# Designing a minibinder against a Mycoplasmoides tRNA methyltransferase

The starting design was an 80-residue minibinder that rested its second and third helices, with neighbouring loops, against the putative tRNA (cytidine(34)-2'-O)-methyltransferase from Mycoplasmoides. All structures and binding effects here were computed, not measured.

Target sequence: MYKSVINIVLFCPEIPNNTGNIVRSCTAFKANLHLIKPYGFFLNDKRMVRAGLNCWDKIQLFEHKSWEHFLQATTENKTIWLLTKSGDKTPDQICMTNKLPNELYFVFGQETKGLPKTIMDNFKQNQIRIPIWNSVRSINLANAVVCILYEYSKQNQYSNLDKQCA

Starting design: SFLNMEEIADLLNESEEADAGSSVEFNDADVDMAVEFLDLLGEADNPLLFLSQFFKILRRAKKRGRSLTAEMADEFFKSQ

Folding the sequences together gives this model.
Amino acid sequence: MYKSVINIVLFCPEIPNNTGNIVRSCTAFKANLHLIKPYGFFLNDKRMVRAGLNCWDKIQLFEHKSWEHFLQATTENKTIWLLTKSGDKTPDQICMTNKLPNELYFVFGQETKGLPKTIMDNFKQNQIRIPIWNSVRSINLANAVVCILYEYSKQNQYSNLDKQCA
Amino acid sequence: SFLNMEEIADLLNESEEADAGSSVEFNDADVDMAVEFLDLLGEADNPLLFLSQFFKILRRAKKRGRSLTAEMADEFFKSQ
Repeated sequence: MYKSVINIVLFCPEIPNNTGNIVRSCTAFKANLHLIKPYGFFLNDKRMVRAGLNCWDKIQLFEHKSWEHFLQATTENKTIWLLTKSGDKTPDQICMTNKLPNELYFVFGQETKGLPKTIMDNFKQNQIRIPIWNSVRSINLANAVVCILYEYSKQNQYSNLDKQCA
Repeated sequence: SFLNMEEIADLLNESEEADAGSSVEFNDADVDMAVEFLDLLGEADNPLLFLSQFFKILRRAKKRGRSLTAEMADEFFKSQ
């Protein structure tokens, strides 16, 4: 069981394959995963279970009834970054070398709707964008999560990760 | 109709690691069992936490060469 500073947060995820793939990615990078209800898929969805296969028993995973429950159930000593299309900073422009007890949270919106305006309005100064070519509207949610996981790992010199295959 | 969280935790705590270097891989039949397990949960506050614990028990059962239900049933009878 691992302890981690980095927390990936999925707000009301809609696509089961993305959630299962993110379980795998968070496990691989030793990141905590938070899921905020409601989910846009049935929990008995075979696609989700399969995508996270071999990682379900290893993941540090938390479920929350709502955004407000998430805020109350997590440490007050936290830094929250929203992933948004309008974010004015790129991941490399923010500091991700926080130490416990300060925890980092990266919040991703729904696949079809992004984050609610009310949430974005409360975090106007803490929004980041993964830079991509403007002819492409977005990248897949699971791929965006990996970009953040890797940037965090790189800024922390891959501590707690294996640089060589066993 | 299914083991509660305390019974699942007891099963996990009674397990000893036999081989730290050995790995167990799950297959499509294991996915089918997991889906059935999720169907049986009904309303639960943390259903994906239960899924995580399901796979912990299943990994132990596979290392011991036993079915999931046999692993759970044996532990239940021992607690009687």

On the binder's second helix, Asp28 and Asp32 formed salt bridges with target Arg50 and Lys46, while Val31 and Val35 packed alongside. On the third, Pro47, Leu48, Leu51 and Phe55 covered a largely nonpolar target surface including Leu43, Met48, Leu53 and Trp56. Each design was made from, and compared with, the best so far, called the parent sequence. Changes always refer to the binder.

## 1. p.Phe26Leu

Loop residue Phe26, which lay against target Leu53 and Asn54 and made a backbone hydrogen bond to the latter, became leucine. The variant was predicted to associate less readily than the parent sequence. No reliable pose emerged, so a poorer fit of leucine against these residues was only an inference.

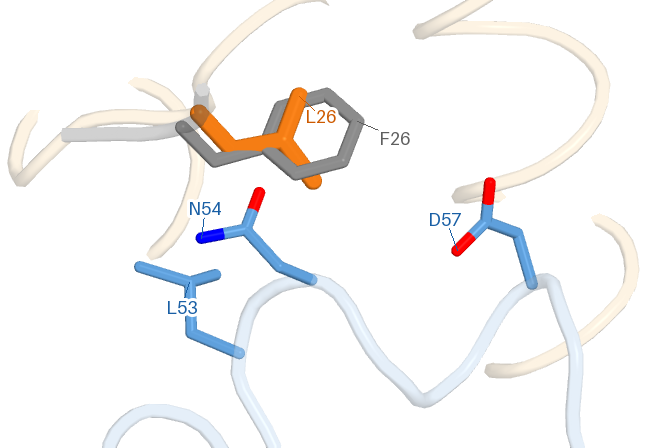
The p.Phe26Leu change beside target Leu53, Asn54 and Asp57, with the old side chain gray, the new one orange and target residues blue. In every panel, a dashed line is a polar contact in that particular model; a bond that most other predictions lack is treated as absent in the text.

## 2. p.Leu48Asp

Aspartate replaced Leu48, a third-helix residue nestled among target Leu43, Met48, Leu61 and Glu63, with a backbone hydrogen bond to Glu63. With this change, the binder was expected to bind far worse. It could not be placed with confidence. Burying a carboxylate among nonpolar side chains, near another acid, was probably costly.

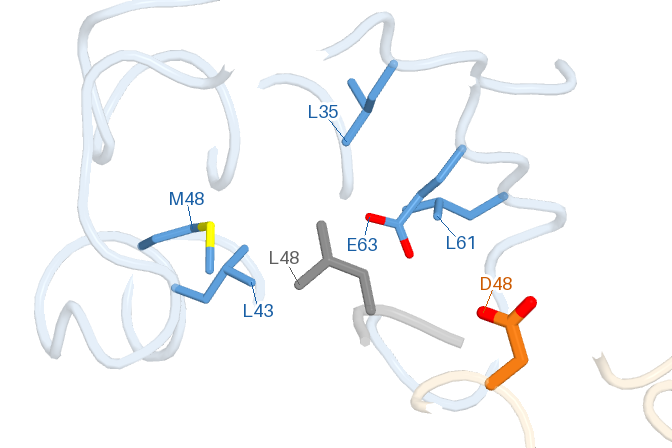
The p.Leu48Asp variant laid onto the earlier design's pose, with target Leu35, Leu43, Met48, Leu61 and Glu63.

## 3. p.Asp32Trp

On the second helix, Asp32, the salt-bridge partner of target Lys46, became tryptophan. Predicted affinity fell steeply. The binding geometry was uncertain, but the large indole may have been hard to accommodate while offering no good substitute for the charge pair.

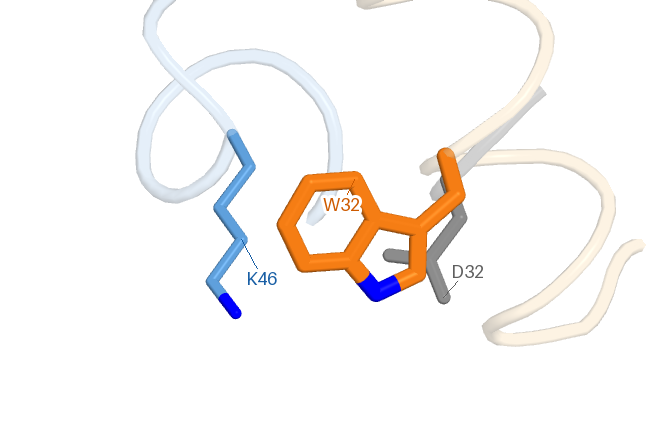
The p.Asp32Trp change beside target Lys46.

## 4. p.Phe26Ile

Isoleucine took the place of Phe26 in the loop facing target Leu53 and Asn54. The change was a large loss for modelled binding and left no trustworthy pose. As with leucine, hydrophobicity alone seemed insufficient, and branching close to the backbone may also have disturbed the loop's hydrogen bond to target Asn54.

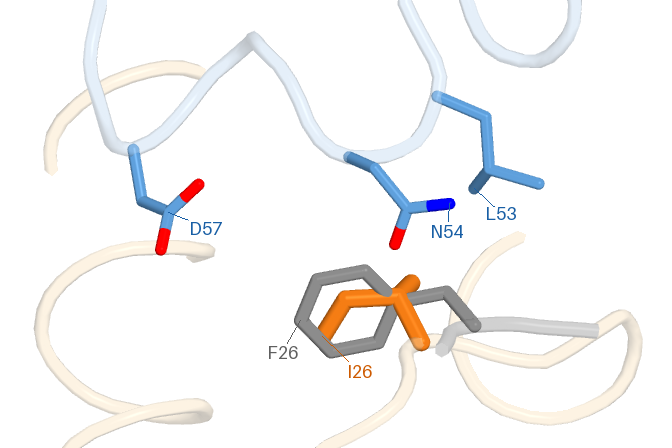
The p.Phe26Ile change with target Leu53, Asn54 and Asp57.

## 5. p.Leu48Ala

Leu48, which reached target Leu43, Met48, Leu61 and Glu63, was shortened to alanine. This variant was computed to associate far less readily than the parent sequence. Its contacts could not be assigned. Since alanine added no charge, the result suggested that leucine's filling of this site mattered in itself.

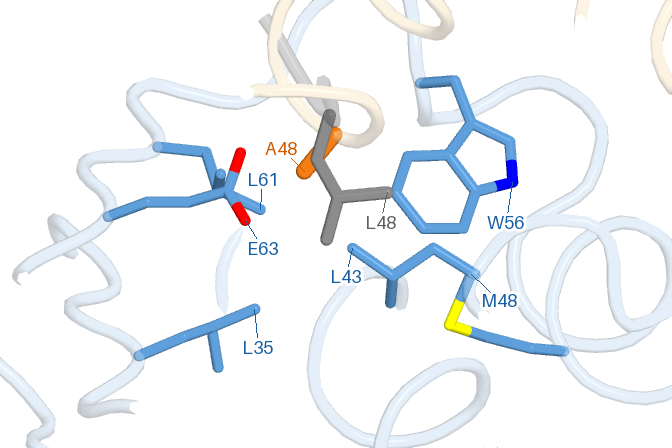
The p.Leu48Ala change among target Leu35, Leu43, Met48, Trp56, Leu61 and Glu63.

## 6. p.Glu25Asp

Loop residue Glu25, which only grazed target Asn54, became aspartate. The binder was predicted to bind about equally well, and the parent sequence was kept. Asp25 brushed the same residue just as lightly, so shortening this peripheral acid probably disturbed little.

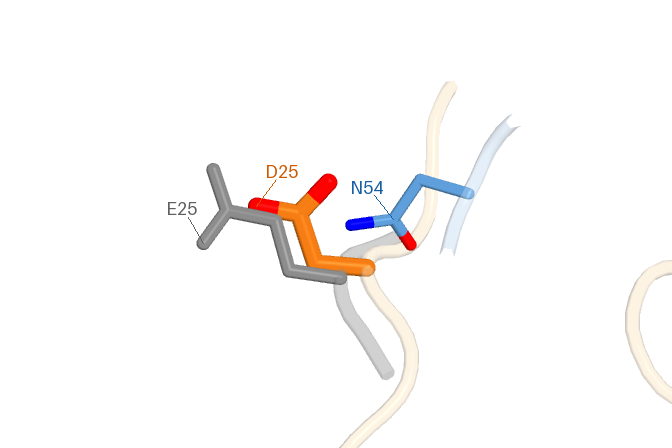
The p.Glu25Asp change near target Asn54.

## 7. p.Phe26Asn and p.Asp32Tyr

This design changed both Phe26, which touched target Leu53 and Asn54, and Asp32, which paired with target Lys46. Predicted affinity stayed about the same, and neither change was carried forward.

Asn26 retained the packing against target Leu53 and the backbone hydrogen bond to Asn54. Tyr32 lay against target Lys46 and hydrogen-bonded to it. Binder Val31 shifted its contact from target Lys46 to Arg50, and binder Val35 and Asp39 stopped packing against target Asn44. Asparagine may have preserved the loop's shape while tyrosine supplied a polar partner for the lysine, although a gain from one change could have hidden a loss from the other.

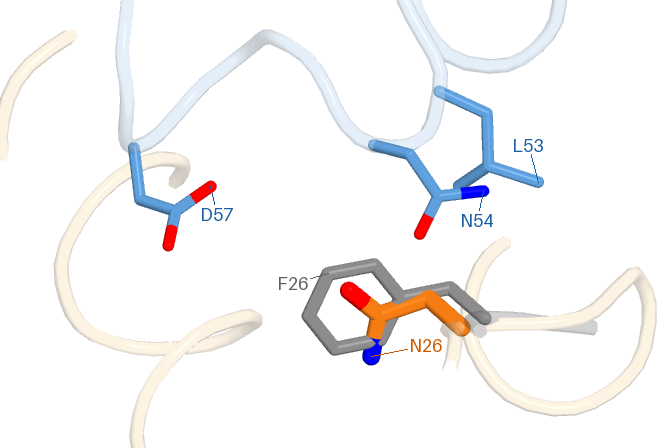
The p.Phe26Asn change with target Leu53, Asn54 and Asp57.

## 8. p.Pro47Leu

Pro47, which began the third helix and touched target Leu43, became leucine. The change was a loss for predicted binding. Leu47 kept that contact and added a backbone hydrogen bond to target Glu63, while binder Leu48 reached target Trp56. However, binder Asp45 lost its backbone hydrogen bond to target Lys37. Proline's rigidity may have organized the preceding loop, a benefit the added contacts did not replace.

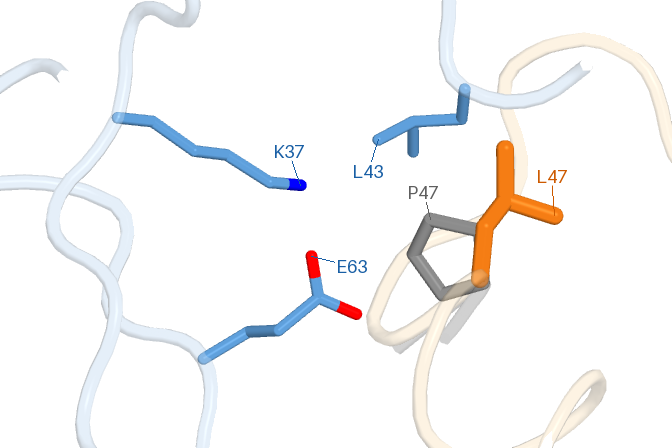
The p.Pro47Leu change with target Lys37, Leu43 and Glu63.

## 9. p.Ser52Pro

Proline replaced Ser52, which hydrogen-bonded from the third helix to the backbone of target Trp56. The variant was predicted to associate less readily than the parent sequence, and its placement was unresolved. Lacking both a hydroxyl and a backbone amide hydrogen, proline probably removed that bond and strained the helix.

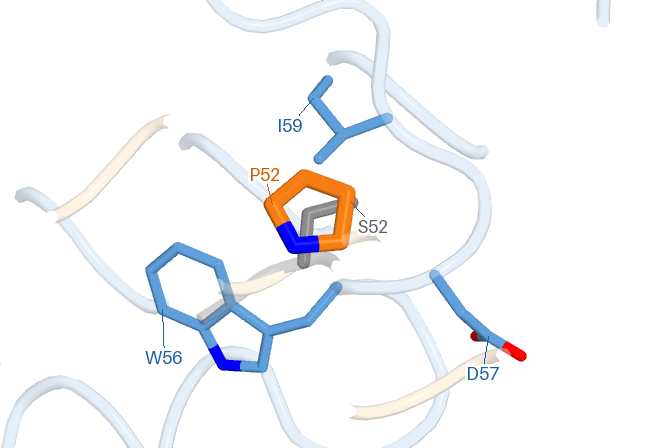
The p.Ser52Pro change with target Trp56, Asp57 and Ile59.

## 10. p.Phe55Met

Phe55, which spanned target Val49, Leu53, Trp56 and Asp57 from the third helix, became methionine. With this change, the binder was expected to bind about as well, so the parent sequence stood. Met55 touched only target Trp56 and Asp57, but binder Leu38 gained contact with target Leu43, and binder Leu48 with target Trp56. These additions may have offset the missing ring.

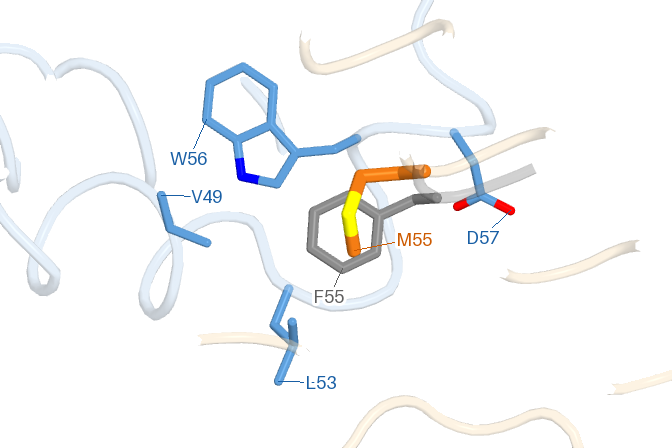
The p.Phe55Met change with target Val49, Leu53, Trp56 and Asp57.

## 11. p.Leu48Arg

Arginine replaced Leu48 amid target Leu43, Met48, Leu61 and Glu63. Computed affinity dropped sharply, and no dependable complex was obtained. Although target Glu63 offered an opposite charge, the mostly nonpolar site apparently suited a long, charged side chain poorly.

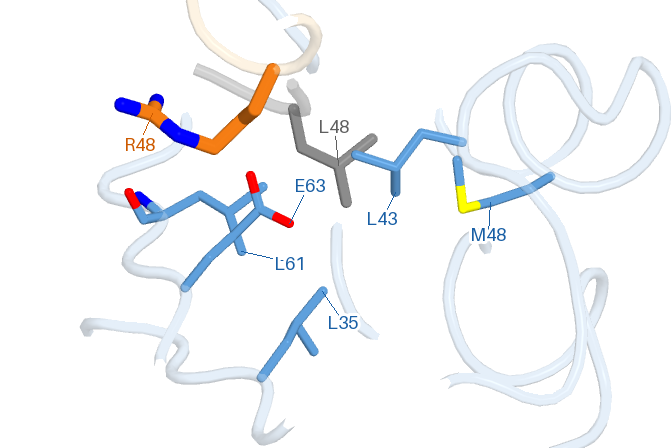
The p.Leu48Arg change among target Leu35, Leu43, Met48, Leu61 and Glu63.

## 12. p.Glu16Ala and p.Asn46Gln

Two loop residues changed: Glu16, which had no lasting target contact, and Asn46, which only skimmed target Glu63. The pair was a gain for predicted binding, and this design became the parent sequence. Ala16 still made no stable contact, whereas Gln46 packed against target Glu63. Glutamine's longer reach was a plausible explanation, but neither change was tested alone.

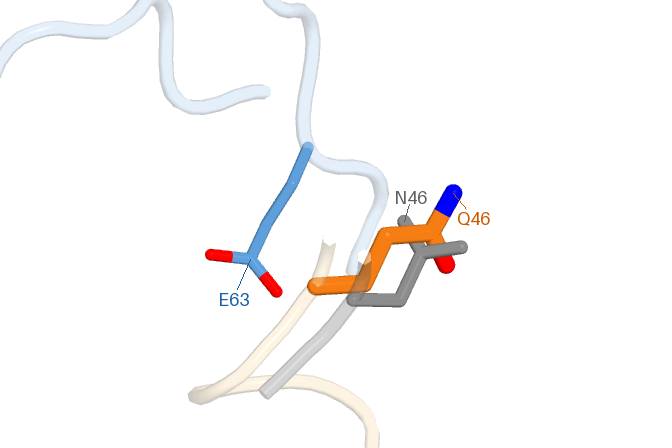
The p.Asn46Gln change beside target Glu63.

## 13. p.Asp39Ser

Second-helix Asp39, which both packed against and hydrogen-bonded to target Asn44, became serine. The variant was modelled as associating less readily than the new parent sequence. Ser39 kept the hydrogen bond but lost the packing. Binder Glu25 gained a hydrogen bond to target Asn54, and binder Leu38 met target Asn44. These apparently did not make up for aspartate's size or charge.

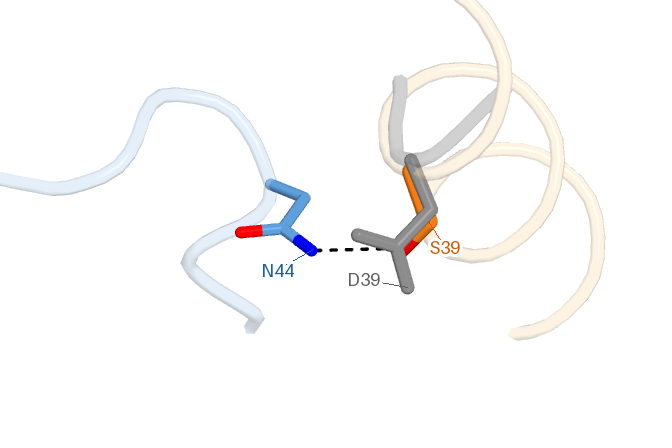
The p.Asp39Ser change beside target Asn44.

## 14. p.Leu48Phe and p.Leu51Lys

Both changes fell on the third helix. In the parent sequence, Leu48 touched target Tyr39, Leu43, Met48, Leu61 and Glu63, and Leu51 leaned on target Trp56. With both replaced, the binder was predicted to bind far worse. No convincing pose was found. Phenylalanine may have crowded its site, or lysine may have brought charge into nonpolar packing, but their effects could not be separated.

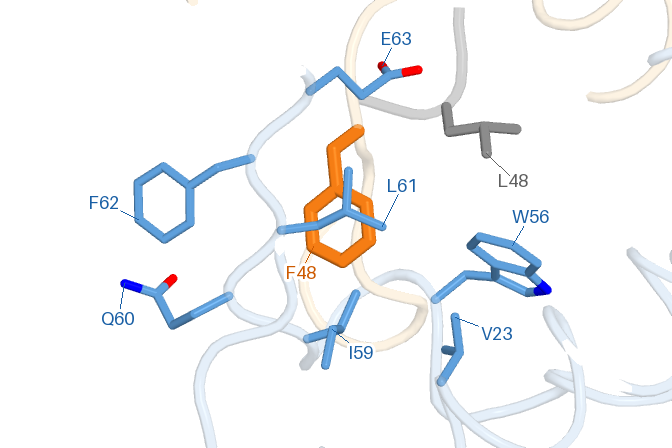
The p.Leu48Phe change, with the variant laid onto the earlier design's pose, near target residues including Trp56, Leu61 and Glu63.

## 15. p.Ser67Glu

Ser67, a loop residue with no persistent target contact, became glutamate. Predicted affinity rose greatly, and the change was kept. Glu67 made no stable target contact either, although binder Pro47 now touched target Glu63. The contacts did not explain so large a gain; an indirect effect on the binder's fold or charge was possible.

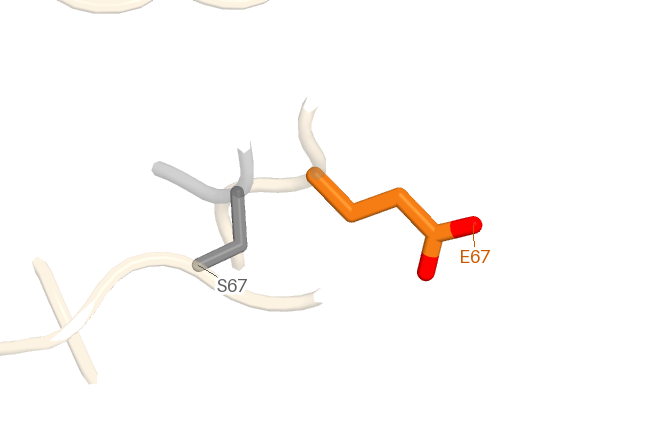
The p.Ser67Glu change, with no target residue close enough to be drawn.

## The resulting design and the target's preferences

The best design carried p.Glu16Ala, p.Asn46Gln and p.Ser67Glu. It was predicted to bind far better than the starting design, through a confidently modelled interface.

Final sequence: SFLNMEEIADLLNESAEADAGSSVEFNDADVDMAVEFLDLLGEADQPLLFLSQFFKILRRAKKRGRELTAEMADEFFKSQ

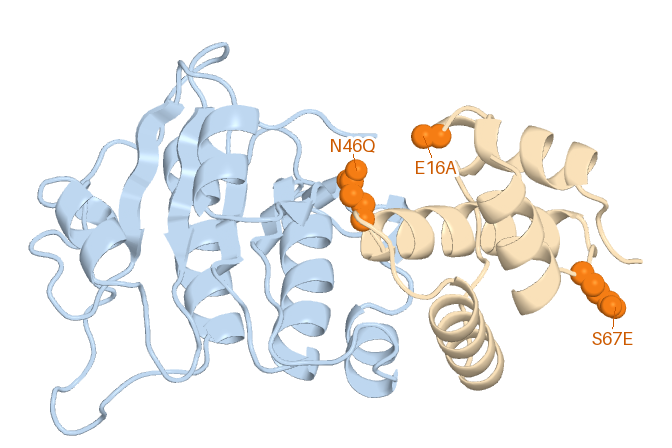
The whole final complex, with the target pale blue, the binder pale orange and the changed side chains Ala16, Gln46 and Glu67 as orange spheres.

The predictions favored leucine at binder position 48, filling the site around target Leu43, Met48 and Leu61. Nearby, they favored rigid Pro47 and hydrogen-bonding Ser52, and accepted phenylalanine or methionine at 55. Aspartate was preferred to serine at 39, facing target Asn44. Binder Phe26 and Asp32 suited target Leu53 and Lys46 respectively, although asparagine and tyrosine were tolerated there together. The salt bridges from binder Asp28 and Arg59 to target Arg50 and Asp57 were retained but never tested.

The predictions disfavored charge or a very small side chain at binder position 48, the Phe48 and Lys51 combination, leucine or isoleucine at 26, tryptophan at 32, leucine at 47 and proline at 52. Overall, they favored keeping the nonpolar centre and its polar border intact while adjusting the loops, with Ala16 and Gln46 together and glutamate at 67.